# A minibinder on a PPOX class oxidoreductase

The starting design, an 82-residue minibinder, lays helix 1 across the strands of a PPOX class F420-dependent oxidoreductase from a Chloroflexota bacterium. Helix 3 sits alongside, and the acidic loop that follows runs along a strand edge. All structures and effects on binding here are computed, not measured.

Target: MNLSPELRALLEKKAFGHVITMNPDGSPQVTLVWVDVHNEKPSFNTNTARQKGRNLSRDQRVMMSVQDPDNLGNYALIEGTAQVSTDGAAAQIDHLAQKYSGAAQYRMAPGEVRISVDIDVTRVSGRGPWVA

Starting design: SKKLSLKEILKLLRAFTIALNGPGKKLSDKQREKAKRQFKKIFGVPYEKFMASPDDDGVNVKDVVDDDFNLDFDFDFDFDDD

Co-folded model of the target and the binder:
């Protein structure tokens, strides 16, 4: 699914992102995420050691709620499958840290491996101009 | 009580975002503290920690039940979202 101009505009804001990944026992884990557009897809960043990172290596199903910081009643609900990559992930998290916190770069822990999670979108729903 | 769907979990989180981060603060200070206590009861972590970092632990939502949404503060919660 192509990224609409309206959804792109939302993802470029300091939006409130919540992502669900699936634990091995089938229960959901929900986490806060910083969101952006990466490789023309809705995207977030994590590392290989976090539970959401381990979950996505096993089960690529993902659901993400992106809430508009300029109108918190509006949100995009994004469903799809994760495309995980390491190339460009360090640059992505630096950009996200600057966008959300103003930091010049993200401070990685020793041995940390960042991953980009680009979502191959199957459905966009919710409330706002990004819903057709 | 019943388990929440994935969409219902996200709707609940959006409702807390509206209540605790909305312009003009819809809740009094007392109502805000009550909402944060309810968040911790429901999700098992303090709201501030959940919101502090994109790589903090988040929550495993195994046993959140519908009666946890009978909140004492004044905002609408609706399970009808797509």
């Amino acid at each position: 699914m192509n990224l609409s101009p309206e959804l792109r505009a939302l993802l470029e804001k300091k939006a409130f992102g919540h992502v669900i990944t699936m634990n091995p026992d089938g229960s959901p884990q929900v986490t806060l995420v910083w969101v952006d557009v990466h490789n023309e897809k809705p995207s977030f960043n994590t590392n290989t050691a976090r539970q959401k990172g381990r979950n996505l290596s096993r089960d690529q199903r993902v659901m993400m709620s992106v809430q508009d910081p300029d109108n918190l009643g509006n949100y995009a609900l994004i469903e799809g499958t994760a495309q995980v990559s390491t190339d460009g992930a360090a640059a992505q998290i630096d950009h996200l840290a600057q966008k959300y916190s103003g930091a010049a770069q993200y401070r990685m822990a020793p041995g940390e491996v960042r991953i980009s999670v680009d979502i191959d979108v199957t459905r966009v729903s919710g409330r706002g101009p990004w819903v057709a | 009580s019943k388990k929440l769907s994935l969409k219902e979990i996200l709707k609940l989180l959006r409702a807390f975002t509206i209540a605790l981060n909305g312009p003009g603060k819809k809740l009094s200070d007392k109502q805000r503290e009550k909402a944060k206590r309810q968040f911790k009861k429901i999700f098992g972590v303090p709201y501030e920690k959940f919101m502090a970092s994109p790589d903090d632990d988040g929550v495993n939502v195994k046993d959140v039940v519908d009666d946890d949404f009978n909140l004492d503060f004044d905002f609408d919660f609706d399970f009808d979202d797509d």

Residues belong to the binder unless identified as the target's. Each variant is made from, and compared with, the incumbent, the best design so far.

## Helix 1 and its partners

Q: Does L10Q/F50Y do anything to predicted binding at all?

A: Not really, it's neutral, and the starting design stays. In helix 1, L10 nestles among target H18, I20, M63 and S65; Q10 hydrogen-bonds to the backbone of that histidine. In helix 3, Y50 adds a hydrogen bond to the same residue. Lost contacts, including R14's bond to target S65, may offset these gains.

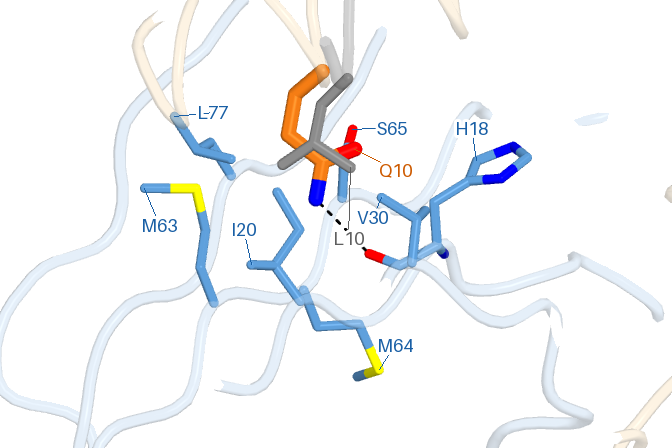
L10Q beside target H18, I20, M63 and S65, with the old side chain gray, the new one orange and target residues blue. Only one of the repeated predictions is pictured each time, with dashes for its possible hydrogen bonds; only those that persist from model to model count as bonds in the text.

Q: So if I introduce L10I, does predicted binding go down?

A: Yes, it drops sharply. Isoleucine touches target L77 but loses target H18, while K7 leaves target M63 and L77 and R14 loses its bond to target S65. Though as hydrophobic as leucine, isoleucine branches nearer the backbone, which probably fits this spot poorly.

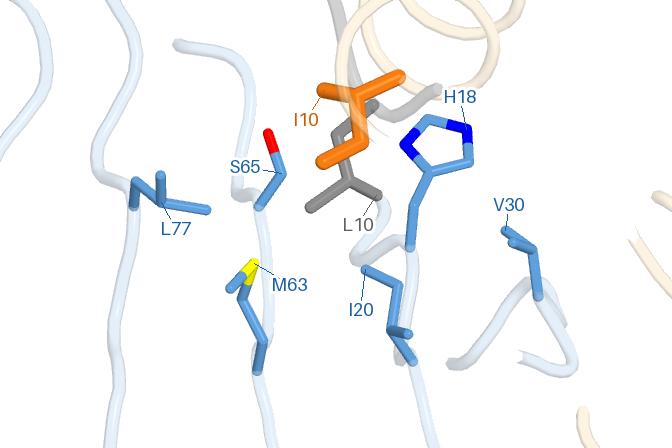
L10I among target H18, I20, M63, S65 and L77.

Q: Does N21D/N60Q weaken or strengthen modelled binding?

A: Neither; it's steady, and the incumbent stays. At the end of helix 1, D21 gives up the asparagine's contact with target F16. In the loop, Q60 keeps the hydrogen bonds to target N23 and Q51 and also meets target Q29, so either amide seems to serve.

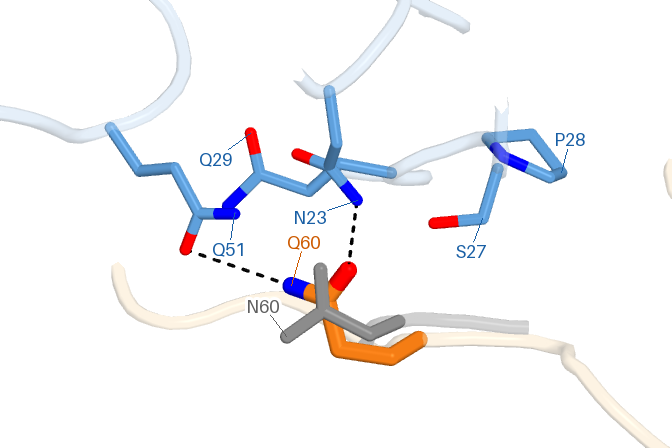
N60Q near target N23, Q29 and Q51.

Q: If we introduced R14H/G22K/G58D, should we expect the binder to improve?

A: No, expect a decline. The shorter H14 still bonds to target S65 but loses arginine's hydrogen bonds to target Y75 and Q67. The loop glycines only grazed the target, and their replacements make no lasting contact. Lost reach or lost flexibility could be responsible.

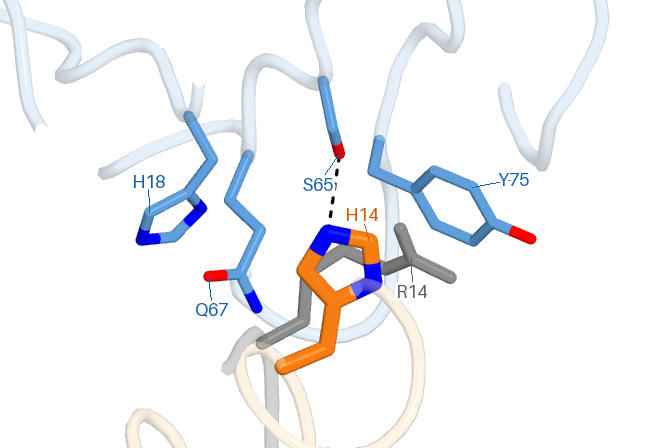
R14H beside target S65, Q67 and Y75.

Q: Does L10Q/G22D/V59I do anything to predicted binding?

A: Yes, it strengthens it, and this variant becomes the incumbent. Q10 bonds to the backbone of target H18 while staying against target I20, M63 and S65. I59 preserves the backbone pairing with target V30, and D22 only brushes target L72. Glutamine plausibly satisfies a polar group amid hydrophobic neighbours, but no mutation can be credited alone.

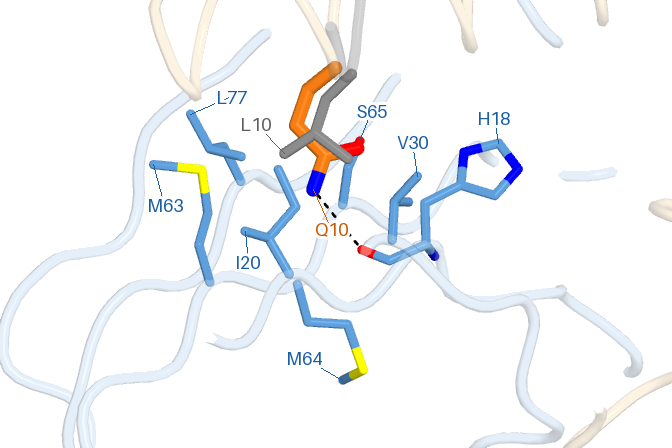
L10Q among target H18, I20, M63 and S65.

## Helix 3 and surrounding positions

Q: So if I introduce F50Y by itself, does computed binding go down?

A: No, it goes up, and Y50 is carried forward. The ring still rests against target H18, T31 and L32, and the added hydroxyl offers a likely source for the new hydrogen bond to the histidine. This mutation was earlier part of a neutral pair, so context seems to matter.

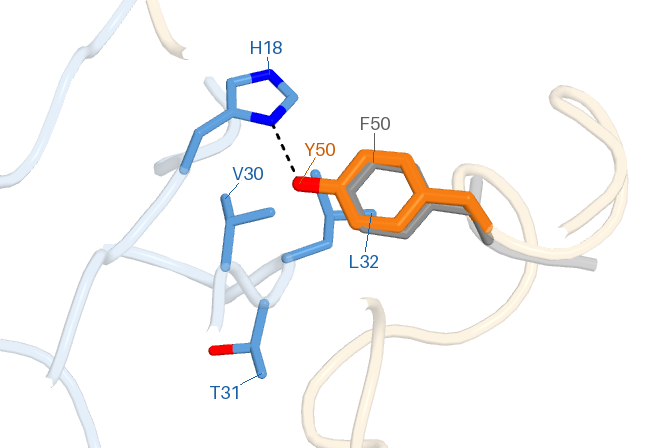
F50Y against target H18, T31 and L32.

Q: Does K2R/F69L weaken or strengthen predicted binding?

A: It strengthens it, and both mutations join the incumbent. Neither loop position holds a contact with the target, before or after. Elsewhere, I9 gains target V30 and R14 loses a backbone hydrogen bond to target Q67. The contacts do not explain the gain.

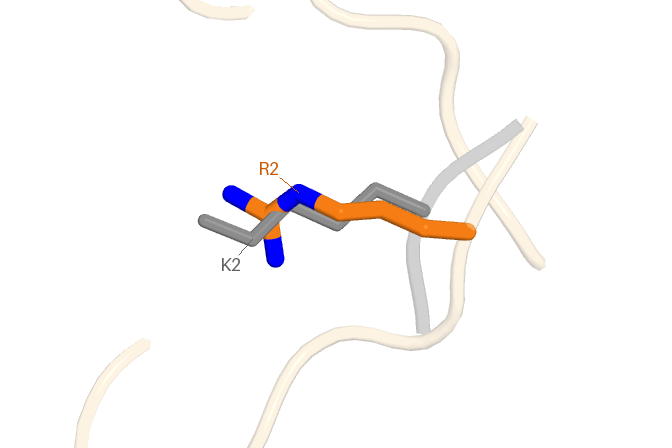
K2R, with no target residue close enough to draw.

Q: If we introduced L6F/D22P/D57A, should we expect an improvement?

A: No, expect weaker binding. In helix 1, F6 covers the same hydrophobic patch as leucine, target I20, M22, P28 and M63. P22 stays clear of the target. A57 keeps its backbone bond to target Q29 but loses aspartate's bond to the backbone of target Q51, a plausible cost.

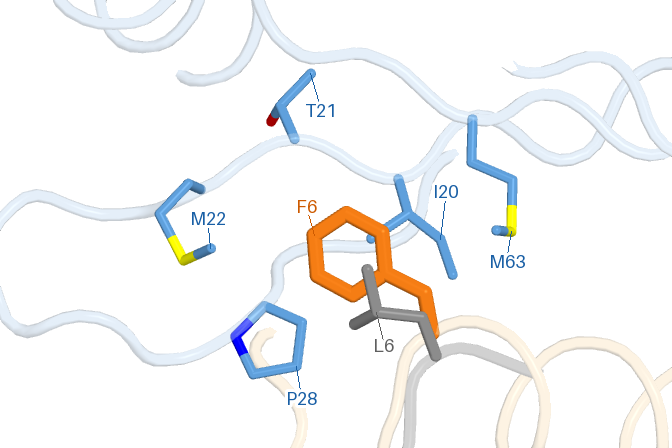
L6F over target I20, M22, P28 and M63.

Q: Does L6F/Y50V have any predicted effect on binding?

A: Yes, it weakens it greatly. The modelled binder finds no reliable placement, so new contacts cannot be read. Valine lacks both the ring and the hydroxyl that Y50 presents to target H18, though F6 may share the blame.

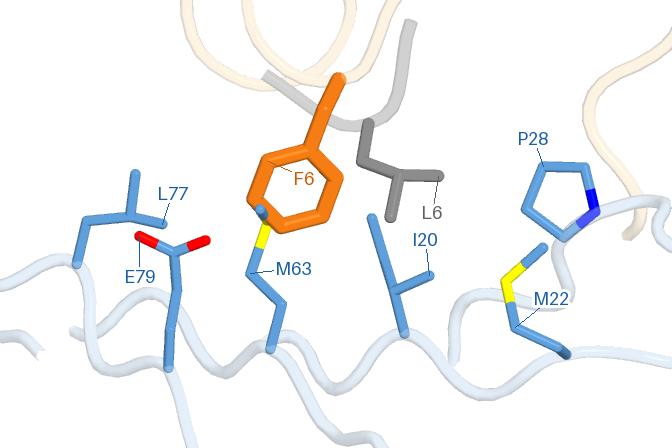
L6F near target I20, M22, P28 and M63, with the variant laid onto the earlier design's pose.

Q: So if I introduce Y50A alone, does predicted binding go down?

A: Yes, steeply, and again the binder's position is uncertain. This isolates position 50: a methyl group presumably cannot replace tyrosine's broad contact with target H18, T31 and L32, or its hydrogen bond.

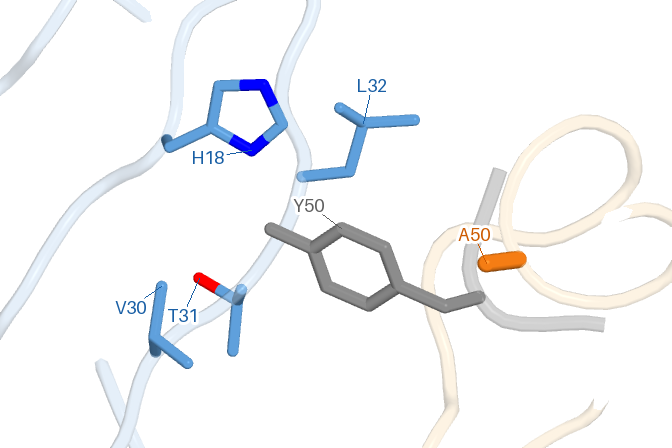
Y50A near target H18, T31 and L32, with the variant laid onto the earlier design's pose.

## The acidic loop and the helices beside it

Q: Does D56E weaken or strengthen modelled binding?

A: Neither; it holds steady, and D56 stays. Aspartate forms a salt bridge with target R50 and a backbone hydrogen bond to target K52, whereas the longer glutamate only skims them. These contacts appear dispensable, at least while the negative charge remains.

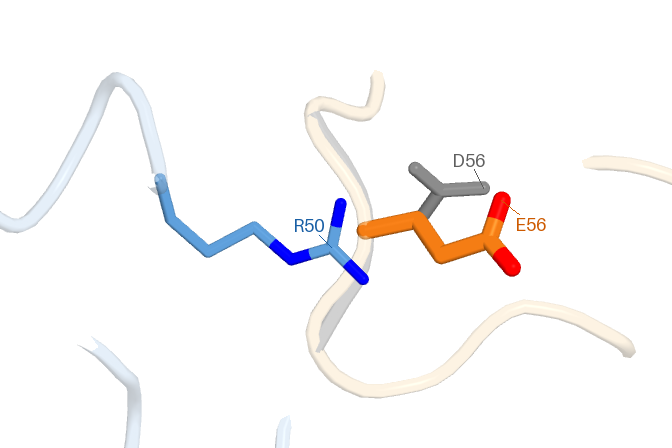
D56E beside target R50.

Q: If we introduced T17N/Y50V/D55Y, should we expect the binder to improve?

A: No, expect a large decline. N17 in helix 1 bonds to target Q67 but leaves target L72, and V50 retains only nonpolar contact with target H18. D55 has salt bridges to target K52 and R114, a hydrogen bond to target T46 and backbone pairing with target L32. Neutral, bulky Y55 loses these and leans on target Y106. Positions 50 and 55 are both suspects.

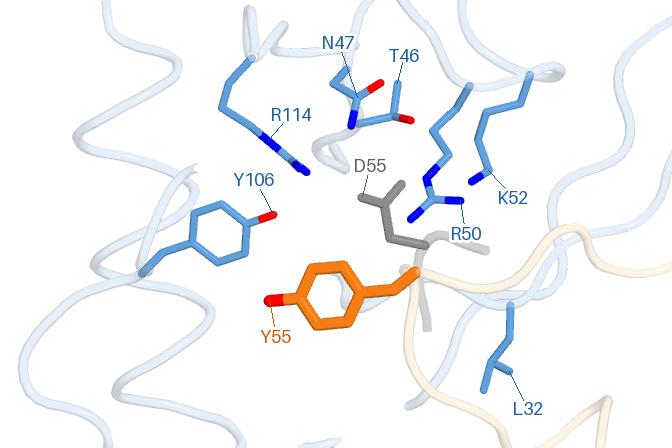
D55Y among target L32, T46, K52, Y106 and R114.

Q: Does D55Q/I59Q/D81T do anything to computed binding?

A: Yes, it weakens it severely, even with Y50 intact. Q55 touches target W34 and hydrogen-bonds to target R114, but the salt bridges and the pairing with target L32 vanish. Q59 keeps its backbone pairing with target V30 without isoleucine's side-chain contact, and position 81 is peripheral. This basic site probably prefers an acid at 55, though that is not isolated.

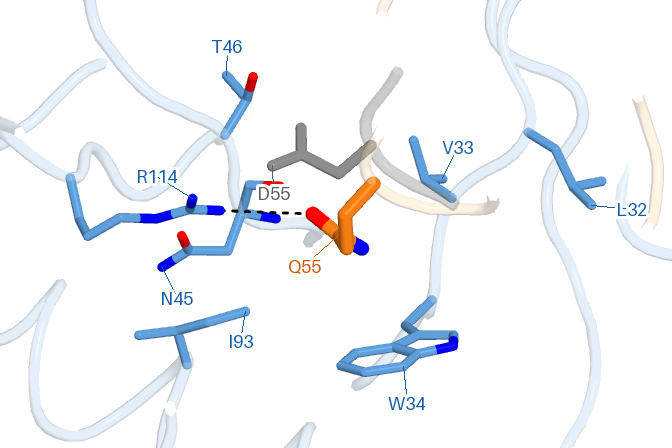
D55Q near target L32, W34, T46 and R114.

Q: So if I introduce L6K/Y50S, does predicted binding go down?

A: Yes, it falls a long way. K6 brings a charge to the hydrophobic patch and loses target M22 and P28. S50 merely grazes target L32, suggesting that a hydroxyl needs the ring's reach to be useful here. D55 also loses its bonds to target L32 and T46.

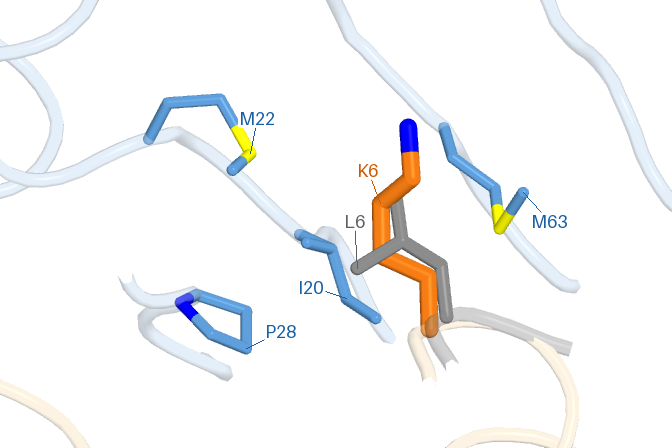
L6K over target I20, M22, P28 and M63.

Q: Does Q10I/R14L/Y50M weaken or strengthen predicted binding?

A: It weakens it greatly. I10 loses the bond to target H18's backbone. L14 touches target Y75 but cannot hydrogen-bond to it, and lets go of target Q67. M50 still meets target H18 but leaves target T31 and L32. Hydrophobic side chains seem poor substitutes for this mix of shape and polarity.

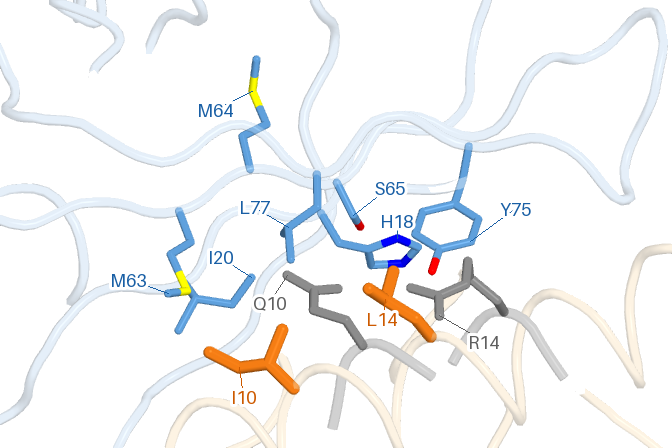
Q10I and R14L near target H18, I20, S65 and Y75.

Q: If we introduced K7R/D57E/I59A, should we expect better binding?

A: No, expect a decline. R7 in helix 1 gains a salt bridge to target E79 but remains near the like-charged target R123. E57 keeps the bonds to target Q29 and Q51. A59 retains backbone pairing with target V30 but loses side-chain contact there, as does I9, which may outweigh the new bridge.

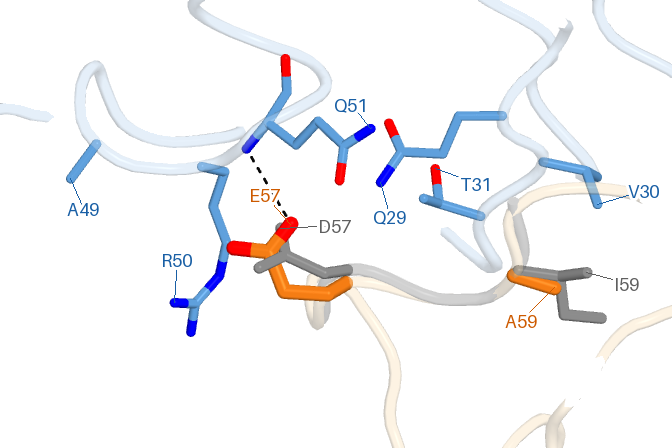
D57E and I59A near target Q29, V30, R50 and Q51.

Q: Does D56Y/G58Y change predicted binding at all?

A: Yes, it weakens it greatly. Y56 loses the bonds to target R50 and K52, and neither ring finds more than glancing contact. I9 and L13 also leave target V30. Since glutamate at 56 is tolerated, bulk, lost charge or the missing glycine seems likelier to be the cause than those bonds.

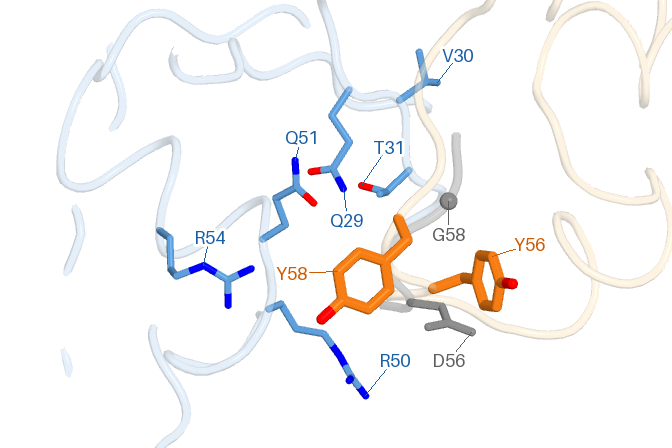
D56Y and G58Y near target Q29, T31, R50 and Q51.

Q: So if I introduce K7L/Y50A, does modelled binding go down?

A: Yes, it drops heavily. L7 removes the like charge near target R123 but hardly reaches target L77. A50 loses target H18 and T31 and only brushes target L32. Y50A alone causes a large predicted drop, so leucine's own effect is unclear.

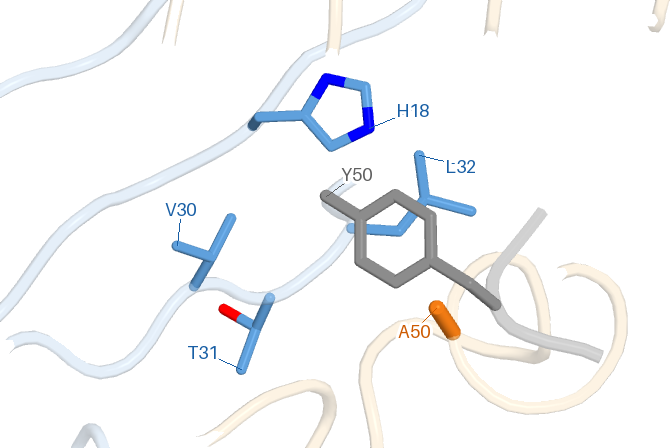
Y50A near target H18, V30, T31 and L32.

## The whole interface

The best design carries K2R/L10Q/G22D/F50Y/V59I/F69L. Its predicted binding is far better than the starting design's, and its interface is modelled with confidence.

Final design: SRKLSLKEIQKLLRAFTIALNDPGKKLSDKQREKAKRQFKKIFGVPYEKYMASPDDDGINVKDVVDDDLNLDFDFDFDFDDD

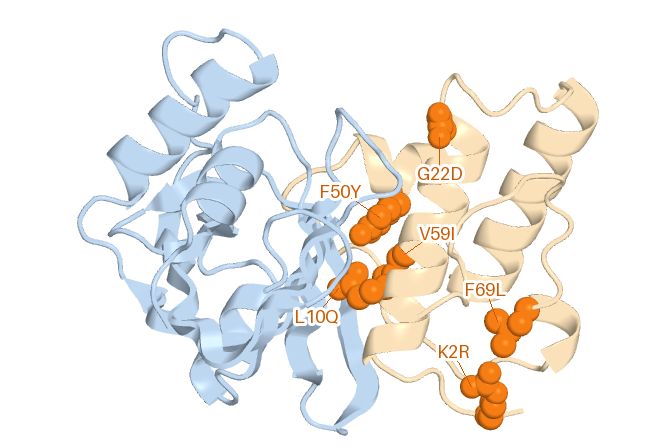
The final complex, with the target pale blue, the binder pale orange and side chains that differ from the start as orange spheres.

The predictions favor a binder that holds target H18 from two directions. Tyrosine at 50, the best-supported choice, bonds to the histidine and covers target T31 and L32, while glutamine at 10 bonds to the histidine's backbone. Along helix 1, they favor hydrophobic L6, I9 and L13 over the patch around target I20, P28 and V30, and a long, polar R14 reaching target Q67 and Y75.

In the loop, they favor aspartate at 55 for target K52 and R114, an acid at 56, and aspartate at 57 for the backbone of target Q51. Position 58 is best left as glycine, 59 suits a branched hydrophobic residue against target V30, and 60 takes either amide. Most of these preferences rest on combined mutations and are tentative.

The predictions argue most directly against shrinking position 50 or placing isoleucine at 10. Less certainly, they discourage a charge at 6, a neutral residue at 55, and bulky rings at 56 and 58.